# Shaping a nanobody against a cytochrome c5 family protein

The target is a cytochrome c5 family protein from Oceanospirillales, possibly a single domain of it. The site combines helices and loops, with both hydrophobic and acidic side chains.

Target sequence: MIKKLSTGLLLVIACSANATDDYSKELYDIYCTACHAVAASGAPQAFTSEWDDRLDKGITTLVNNAINGIGNMPPMGTCAECSAEDLEDIIRYMAQEQ

Starting nanobody: EVQLVESGGGVVQPGRSLRLSCAASGFTFSDSALHWVRQAPGKGLEWIGNIRPDGSTYYNPSLKSLVTISRDDSTNTLYLQMNSLRAEDTAIYYCARFGPPSRSKRKLSRSWGKGTLVTVSS

Modelled complex:
């Protein structure tokens, strides 16, 4: 009786995994595009290589910067309602290439 | 029932100022972050800014010098002051309340008003 029996549960969750991509996109669309999709903002632009050097700092560092605010980015960004995990999902979403 | 009702729109000349109001009900106004967004004809939604329960405000950087958001918790009213209006500021202006995202349910809660039209024209 090995914990690998939970692999079947992961396969069921995999059928649900497509719904989680929509959540990250919706958070991004609502809270982040005013700055991260507008080059004049000075913010690192979503879906660009500007995130490569930032990701080298580590995801935990990026999430902490978002929580505390950095430069012109307010604490929690525009989403005072988000969790740290929501902020991580948004950062990973913005850092992916189109 | 969450209700948000915008008012104060109309036709104004370029260079003038205008203050919009949003009357809120159906939630604890003083505990909520509240947002202004707008939609110009044929364009997508543009976030203007928000105000948090502690009174702190944050703005779209391209609009920061032109707008001020305030709140009056005694009347459950959100305000948007707009100055030096330009033709490109013509839009329907909405106030919005966003509930906390539900990570476990993968769902966001949003409430919008019907909007108030601002037309900047000579």
């Amino acid at each position: 009786m090995i914990k690998k029996l939970s692999t079947g549960l992961l396969l069921v969750i995999a059928c649900s995994a497509n719904a989680t991509d929509d959540y990250s996109k919706e958070l991004y669309d609502i809270y982040c595009t005013a700055c991260h999709a507008v080059a004049a903002s000075g913010a690192p632009q979503a879906f660009t290589s500007e995130w490569d050097d930032r990701l080298d700092k580590g995801i935990t560092t990026l999430v902490n910067n978002a929580i505390n605010g950095i430069g012109n980015m307010p604490p929690m960004g525009t989403c005072a309602e988000c969790s740290a995990e929501d902020l991580e999902d948004i950062i990973r979403y913005m850092a992916q290439e189109q | 029932e969450v209700q948000l009702v915008e008012s104060g729109g109309g036709v104004v000349q370029p260079g003038r100022s205008l203050r919009l109001s949003c009357a809120a009900s159906g939630f604890t106004f003083s505990d909520s972050a509240l947002h202004w967004v707008r939609q110009a004809p044929g364009k997508g939604l543009e976030w203007i800014g928000n105000i948090r329960p502690d009174g702190s405000t944050y703005y779209n950087p391209s609009l920061k010098s032109l707008v001020t958001i305030s709140r009056d918790d005694s009347t459950n009213t959100l305000y948007l002051q707009m100055n030096s209006l330009r033709a490109e500021d013509t839009a329907i202006y909405y106030c919005a309340r966003f509930g906390p995202p539900s990570r476990s349910k993968r769902k966001l809660s949003r409430s919008w008003g019907k909007g108030t039209l601002v037309t900047v024209s000579s």

All structures and changes in binding here come from computer prediction, with nothing measured at the bench. Residues are numbered sequentially along each chain, not by an antibody scheme. Each step mutates the current lead, the best nanobody so far; CDR1, CDR2 and CDR3 are its binding loops.

## Step 1

Q: What happens in CDR3 with tyrosine in place of Phe98, asparagine in place of Ser102, aspartate in place of Leu108 and leucine in place of Arg110?

A: The calculation disfavors the set, and the starting design stays. Neither nanobody can be placed reliably on the target, so contacts cannot explain the difference.

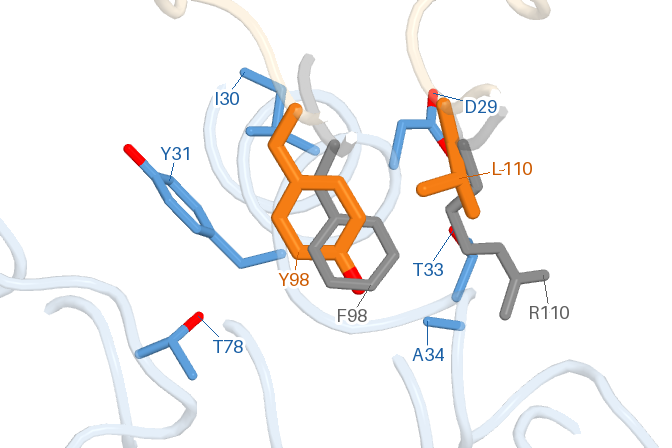
Overlay of the Tyr98 and Leu110 mutations near target Ile30 and Tyr31, with old side chains gray, new ones orange and target residues blue. These views use one predicted model apiece and draw its polar contacts as dashes; the text follows the consensus of the predictions, so the two can differ.

## Step 2

Q: What about serine in place of Ala33, tryptophan in place of Arg52, isoleucine in place of Leu108 and lysine in place of Arg110?

A: Predicted affinity is higher, and this becomes the current lead. A defined binding arrangement emerges. In CDR1, Ser33 hydrogen-bonds to target Glu81 through side chain and backbone. In CDR2, Trp52 lies against target Pro75, Met76, Thr78 and Ala80 and hydrogen-bonds to the Thr78 backbone. In CDR3, Ile108 rests on target Tyr23, Glu26, Leu27 and Ile30, while Lys110 forms a salt bridge with Glu26. A broad ring plausibly suits the target loop, and a branched hydrophobe the helix, but no mutation can take sole credit.

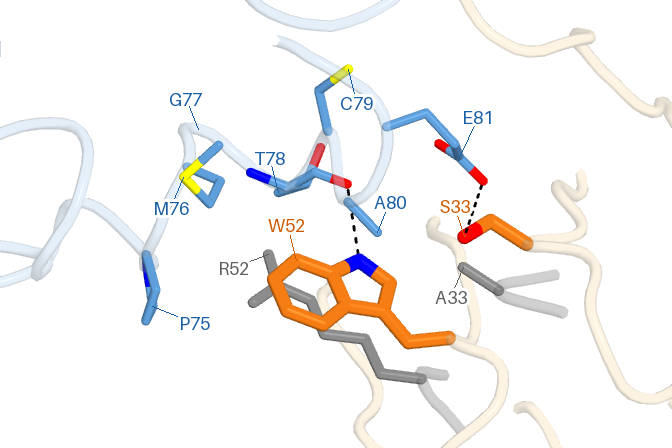
The Trp52 and Ser33 mutations beside target residues Pro75 to Glu81.

## Step 3

Q: What follows from phenylalanine in place of Ser33, tyrosine in place of Arg106 and alanine in place of Lys107?

A: The modelled interaction gets much weaker, and the current lead stands. The variant's placement is uncertain. It gives up the Ser33 hydroxyl and the charge that pairs CDR3's Arg106 with target Asp21 and Asp89, either of which may matter. Lys107 only grazes target Tyr23.

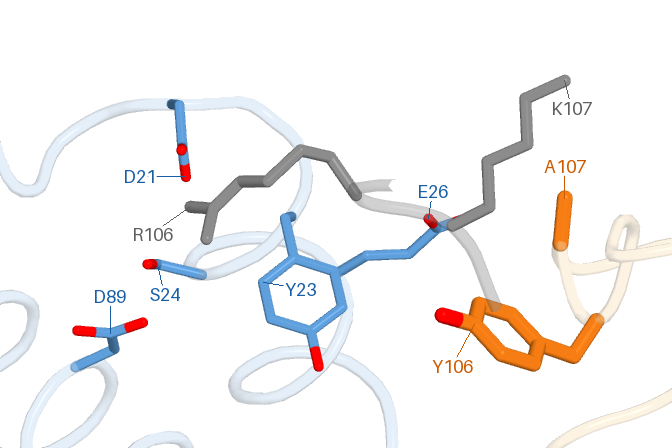
Overlay of the Tyr106 and Ala107 mutations near target Asp21, Tyr23 and Asp89.

## Step 4

Q: How does the design fare with asparagine in place of Ser56, asparagine in place of Pro101 and threonine in place of Lys107?

A: It is favored by the calculation and becomes the current lead. The contacts do not show why. Position 56 in CDR2 has no lasting contact, and 107 still grazes target Tyr23. Where Pro101 sits against target Tyr23, Leu27 and Glu81, Asn101 only brushes that area. Target Glu81 also loses its contacts with Pro100 and the Ser33 backbone.

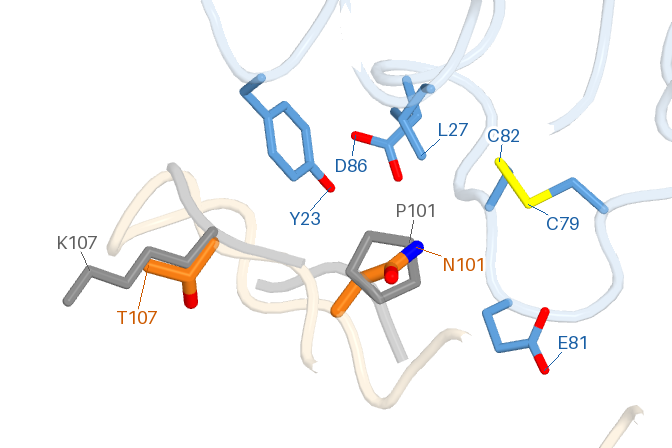
The Asn101 and Thr107 mutations near target Tyr23, Leu27 and Glu81.

## Step 5

Q: What comes of proline in place of Asn101, leucine in place of Ile108 and arginine in place of Lys110?

A: Predicted affinity is far lower, so these reversions are dropped. No reliable arrangement remains. Since Pro101 allows one in step 2, suspicion falls on 108 and 110: the target helix may prefer isoleucine's branching, or lysine's reach to Glu26.

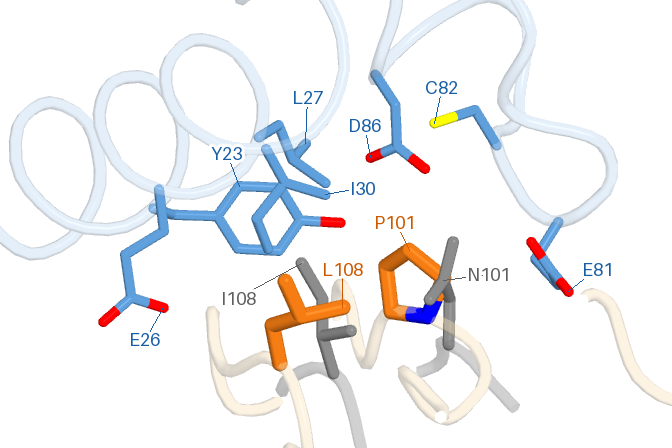
The Leu108 and Pro101 mutations near target Tyr23, Glu26 and Ile30.

## Step 6

Q: What is the effect of asparagine in place of Ser33, leucine in place of Phe98 and tryptophan in place of Asn101?

A: The set is predicted to be very damaging and is discarded. The nanobody no longer docks convincingly. Possible causes include disturbing Ser33's bond to target Glu81, removing the Phe98 ring from target Ile30, and crowding at 101.

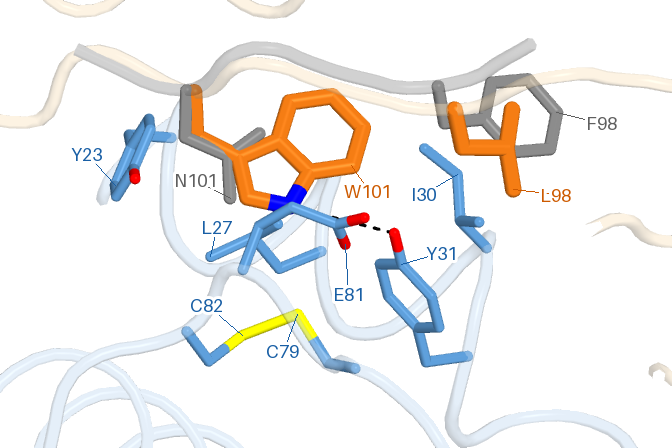
The Trp101 and Leu98 mutations near target Leu27, Ile30 and Glu81.

## Step 7

Q: What about histidine in place of Asn50, tyrosine in place of Arg106 and leucine in place of Ile108?

A: The calculation strongly disfavors them, leaving the current lead unchanged. The complex becomes ill-defined. The mutations disturb CDR2's hydrogen bond from Asn50 to the target Thr78 backbone, Arg106's salt bridge with target Asp21 and Ile108's fit on the helix; any could be responsible.

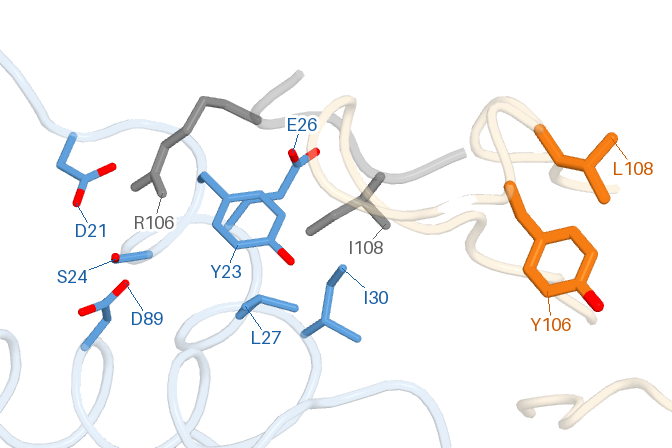
Overlay of the Leu108 and Tyr106 mutations near target Asp21, Tyr23 and Leu27.

## Step 8

Q: What happens with valine in place of Trp52, valine in place of Asn101, proline in place of Ser102 and histidine in place of Ile108?

A: Modelled binding weakens sharply, and none is kept. Placement is again unreliable. Valine cannot supply Trp52's broad surface or side-chain hydrogen bond, and histidine may be too polar for target Leu27 and Ile30. Ser102 makes little contact, though proline could reshape CDR3.

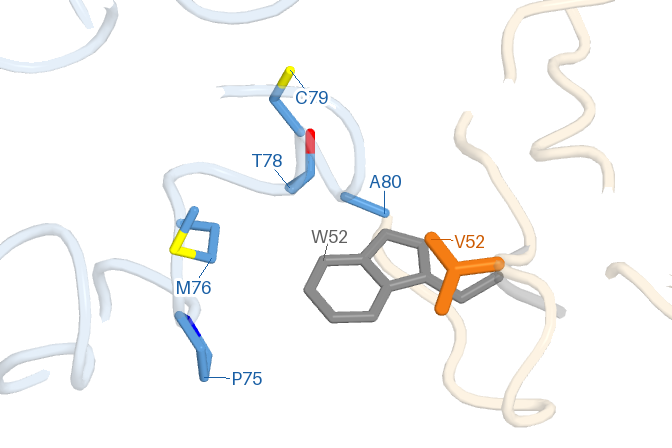
Overlay of the Val52 mutation near target Pro75, Met76, Thr78 and Ala80.

## Step 9

Q: What results from arginine in place of Asn50, methionine in place of Asn101 and glutamine in place of Arg103?

A: Predicted affinity falls steeply, and the current lead stays. No clear binding mode survives. Arginine may be too long for Asn50's spot by target Thr78, and neutral glutamine cannot reproduce Arg103's salt bridges from CDR3 to target Asp86 and Asp89.

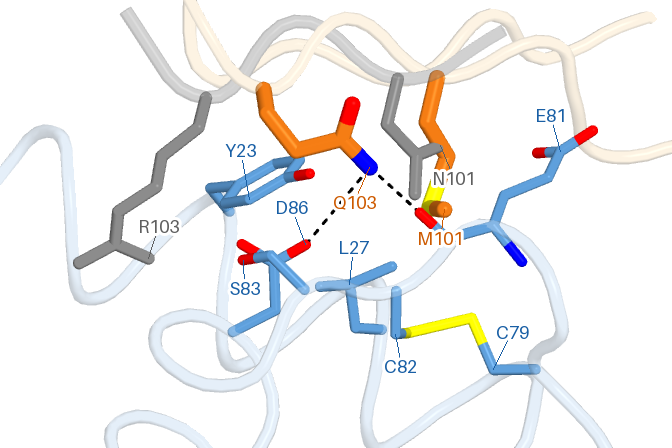
The Gln103 and Met101 mutations near target Tyr23, Glu81 and Asp86.

## Step 10

Q: How about isoleucine in place of Ser33, aspartate in place of Asn101 and leucine in place of Ile108?

A: This variant is heavily disfavored by the calculation and set aside. Its position on the target is unresolved. Besides losing the Ser33 hydroxyl and reshaping 108, it brings negative charge near target Glu81 and Asp86, which may repel it.

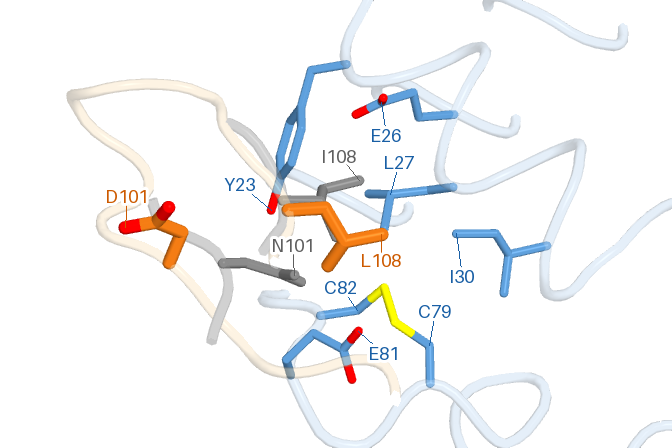
The Leu108 and Asp101 mutations near target Tyr23, Ile30 and Glu81.

## Step 11

Q: What follows from leucine in place of His35, valine in place of Phe98 and threonine in place of Arg106?

A: The modelled interaction gets far weaker, so nothing carries forward. There is no dependable complex to inspect. In the current lead, CDR1's His35 meets target Tyr31 and Phe98 meets target Ile30. Removing those rings may leave gaps, while threonine lacks Arg106's charge.

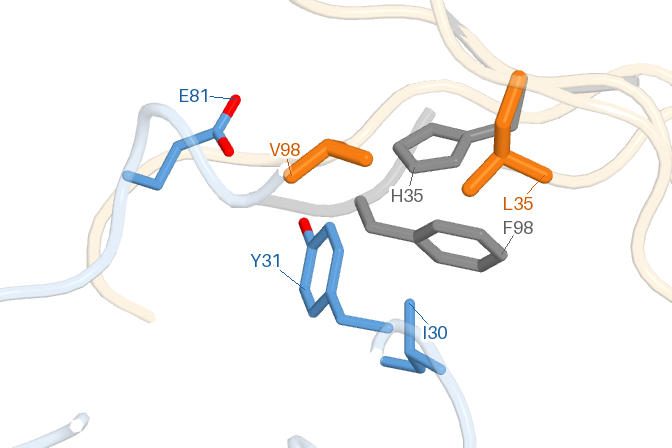
Overlay of the Val98 and Leu35 mutations near target Ile30 and Tyr31.

## Step 12

Q: What comes of threonine in place of Tyr58, lysine in place of Phe98 and asparagine in place of Lys110?

A: Together they are predicted to be severely damaging, and the current lead holds. Docking becomes uncertain. Plausible costs are losing CDR2's Tyr58 ring against target Pro74 and Thr78, putting a charge beside target Ile30, and breaking the salt bridge to target Glu26.

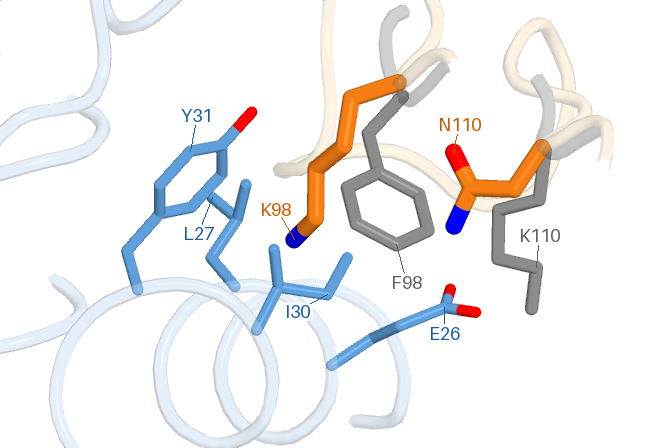
Overlay of the Lys98 and Asn110 mutations near target Glu26 and Ile30.

## Step 13

Q: What is the effect of alanine in place of Ser33, serine in place of Asn101 and aspartate in place of Ser104?

A: Predicted affinity is lower, and the variant is dropped. It still docks, but Ala33 bonds to target Glu81 only through its backbone. Position 101 loses its light contacts, and 104 remains unengaged. Arg103 lets go of target Tyr23, Glu85 and Asp86. New contacts, from the Phe98 backbone to target Tyr31 and from Pro100 to target Leu27 and Cys79, apparently do not compensate.

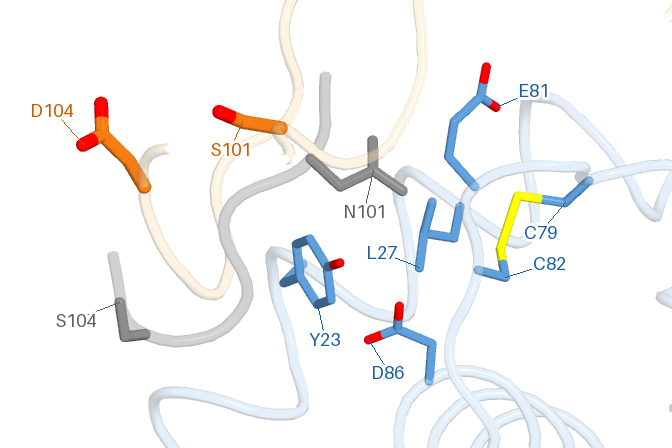
The Ser101 and Asp104 mutations with target Tyr23, Glu81 and Asp86.

## Step 14

Q: What happens with arginine in place of Ser33, isoleucine in place of Ser102 and asparagine in place of Ile108?

A: The calculation disfavors this by a wide margin, so the current lead remains. The variant has no settled placement. Although arginine could pair with target Glu81, it may not fit at 33, and asparagine removes hydrophobic surface facing the target helix.

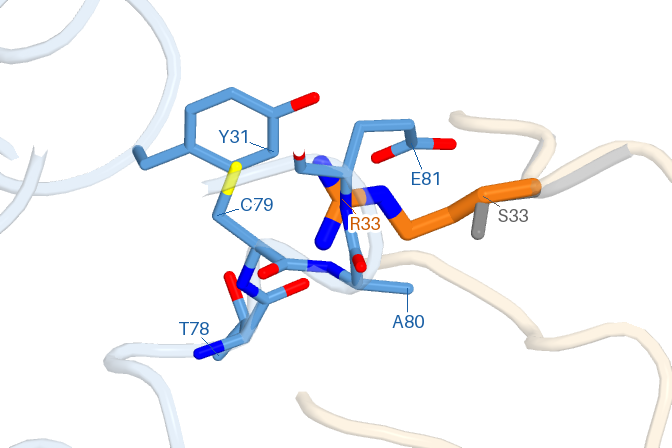
Overlay of the Arg33 mutation near target Tyr31, Thr78 and Glu81.

## Step 15

Q: What results from alanine in place of Pro53, alanine in place of Thr57 and valine in place of Gly99?

A: The set is predicted to be advantageous and becomes the current lead. None of these positions steadily contacts the target before or after, so they may act through the shapes of CDR2 and CDR3. Ser33 regains its backbone bond to target Glu81, and Pro100 settles against target Leu27 and Glu81. Arg103 releases target Tyr23, Asp86 and Asp89, suggesting that those contacts are dispensable.

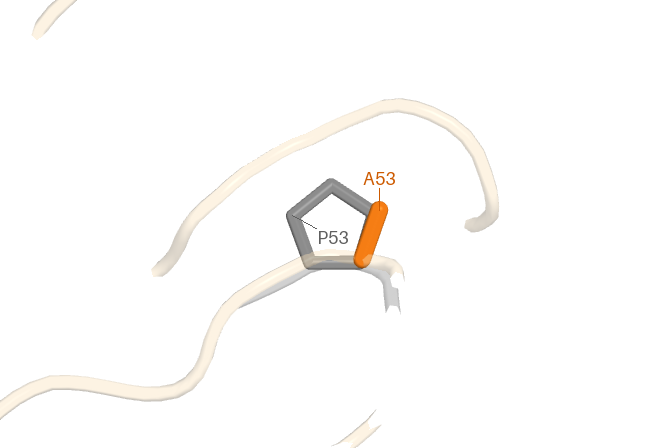
The Ala53 mutation, with no target residue near enough to draw.

## Step 16

Q: How does the design fare with phenylalanine in place of Ser33, tyrosine in place of Phe98 and threonine in place of Ile108?

A: Its predicted affinity is much lower, and it is not kept. The arrangement becomes doubtful. Phenylalanine may crowd target Glu81, while the other mutations introduce hydroxyls near hydrophobic target Ile30.

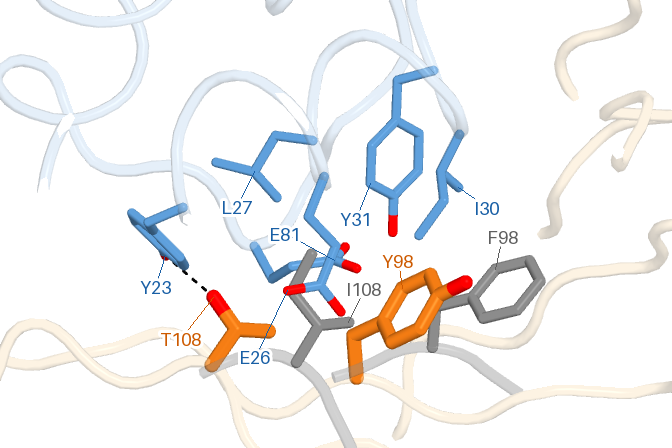
The Thr108 and Tyr98 mutations near target Leu27, Ile30 and Tyr31.

## Step 17

Q: What about serine in place of Asp31, glutamate in place of Lys105 and lysine in place of Arg106?

A: They are predicted to be tolerated, with essentially no change, so the current lead stays. Binder positions 31 and 105 have no lasting contacts either way. Lys106 preserves arginine's contact with target Tyr23 and salt bridge to Asp89, and also pairs with target Glu85, suggesting that either long, positive side chain serves.

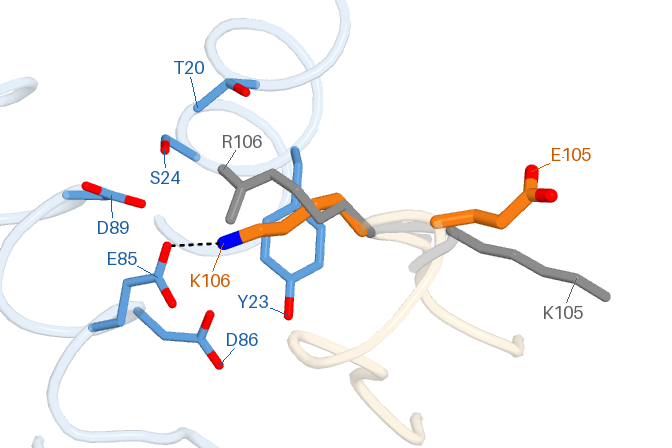
The Lys106 and Glu105 mutations with target Tyr23, Glu85 and Asp89.

## What this target wants from a binder

The best design is that of step 15, which also carries the mutations of steps 2 and 4. Its predicted binding is far stronger than the starting nanobody's, with moderate confidence in the modelled interface.

Final sequence: EVQLVESGGGVVQPGRSLRLSCAASGFTFSDSSLHWVRQAPGKGLEWIGNIWADGNAYYNPSLKSLVTISRDDSTNTLYLQMNSLRAEDTAIYYCARFVPNSRSKRTISKSWGKGTLVTVSS

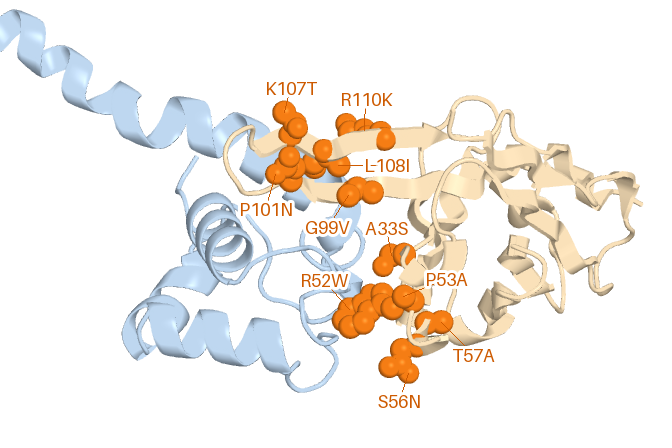
The final complex, with the target pale blue, the binder pale orange and side chains that differ from the start as orange spheres.

Along the target loop from Pro74 to Glu81, the predictions favor aromatic rings at binder positions 52 and 58 and compact hydrogen-bonding side chains, Ser33 and Asn50. On the target helix from Tyr23 to Tyr31, they favor hydrophobic Ile108, Phe98 and Pro100, flanked by His35 and Ser102. They also favor positive charges facing target acids: Lys110 for Glu26, and arginine or lysine at 106 for Asp89. Framework residues Trp47, Asn60 and Pro61 add contacts around target Ala34 and Cys35.

The predictions argue against bulk at binder position 33, smaller side chains at 52 or 58, replacing Phe98, neutralizing 106 or 110, and exchanging Ile108 for a polar residue or even leucine. Because every mutation comes with others, these preferences remain inferences.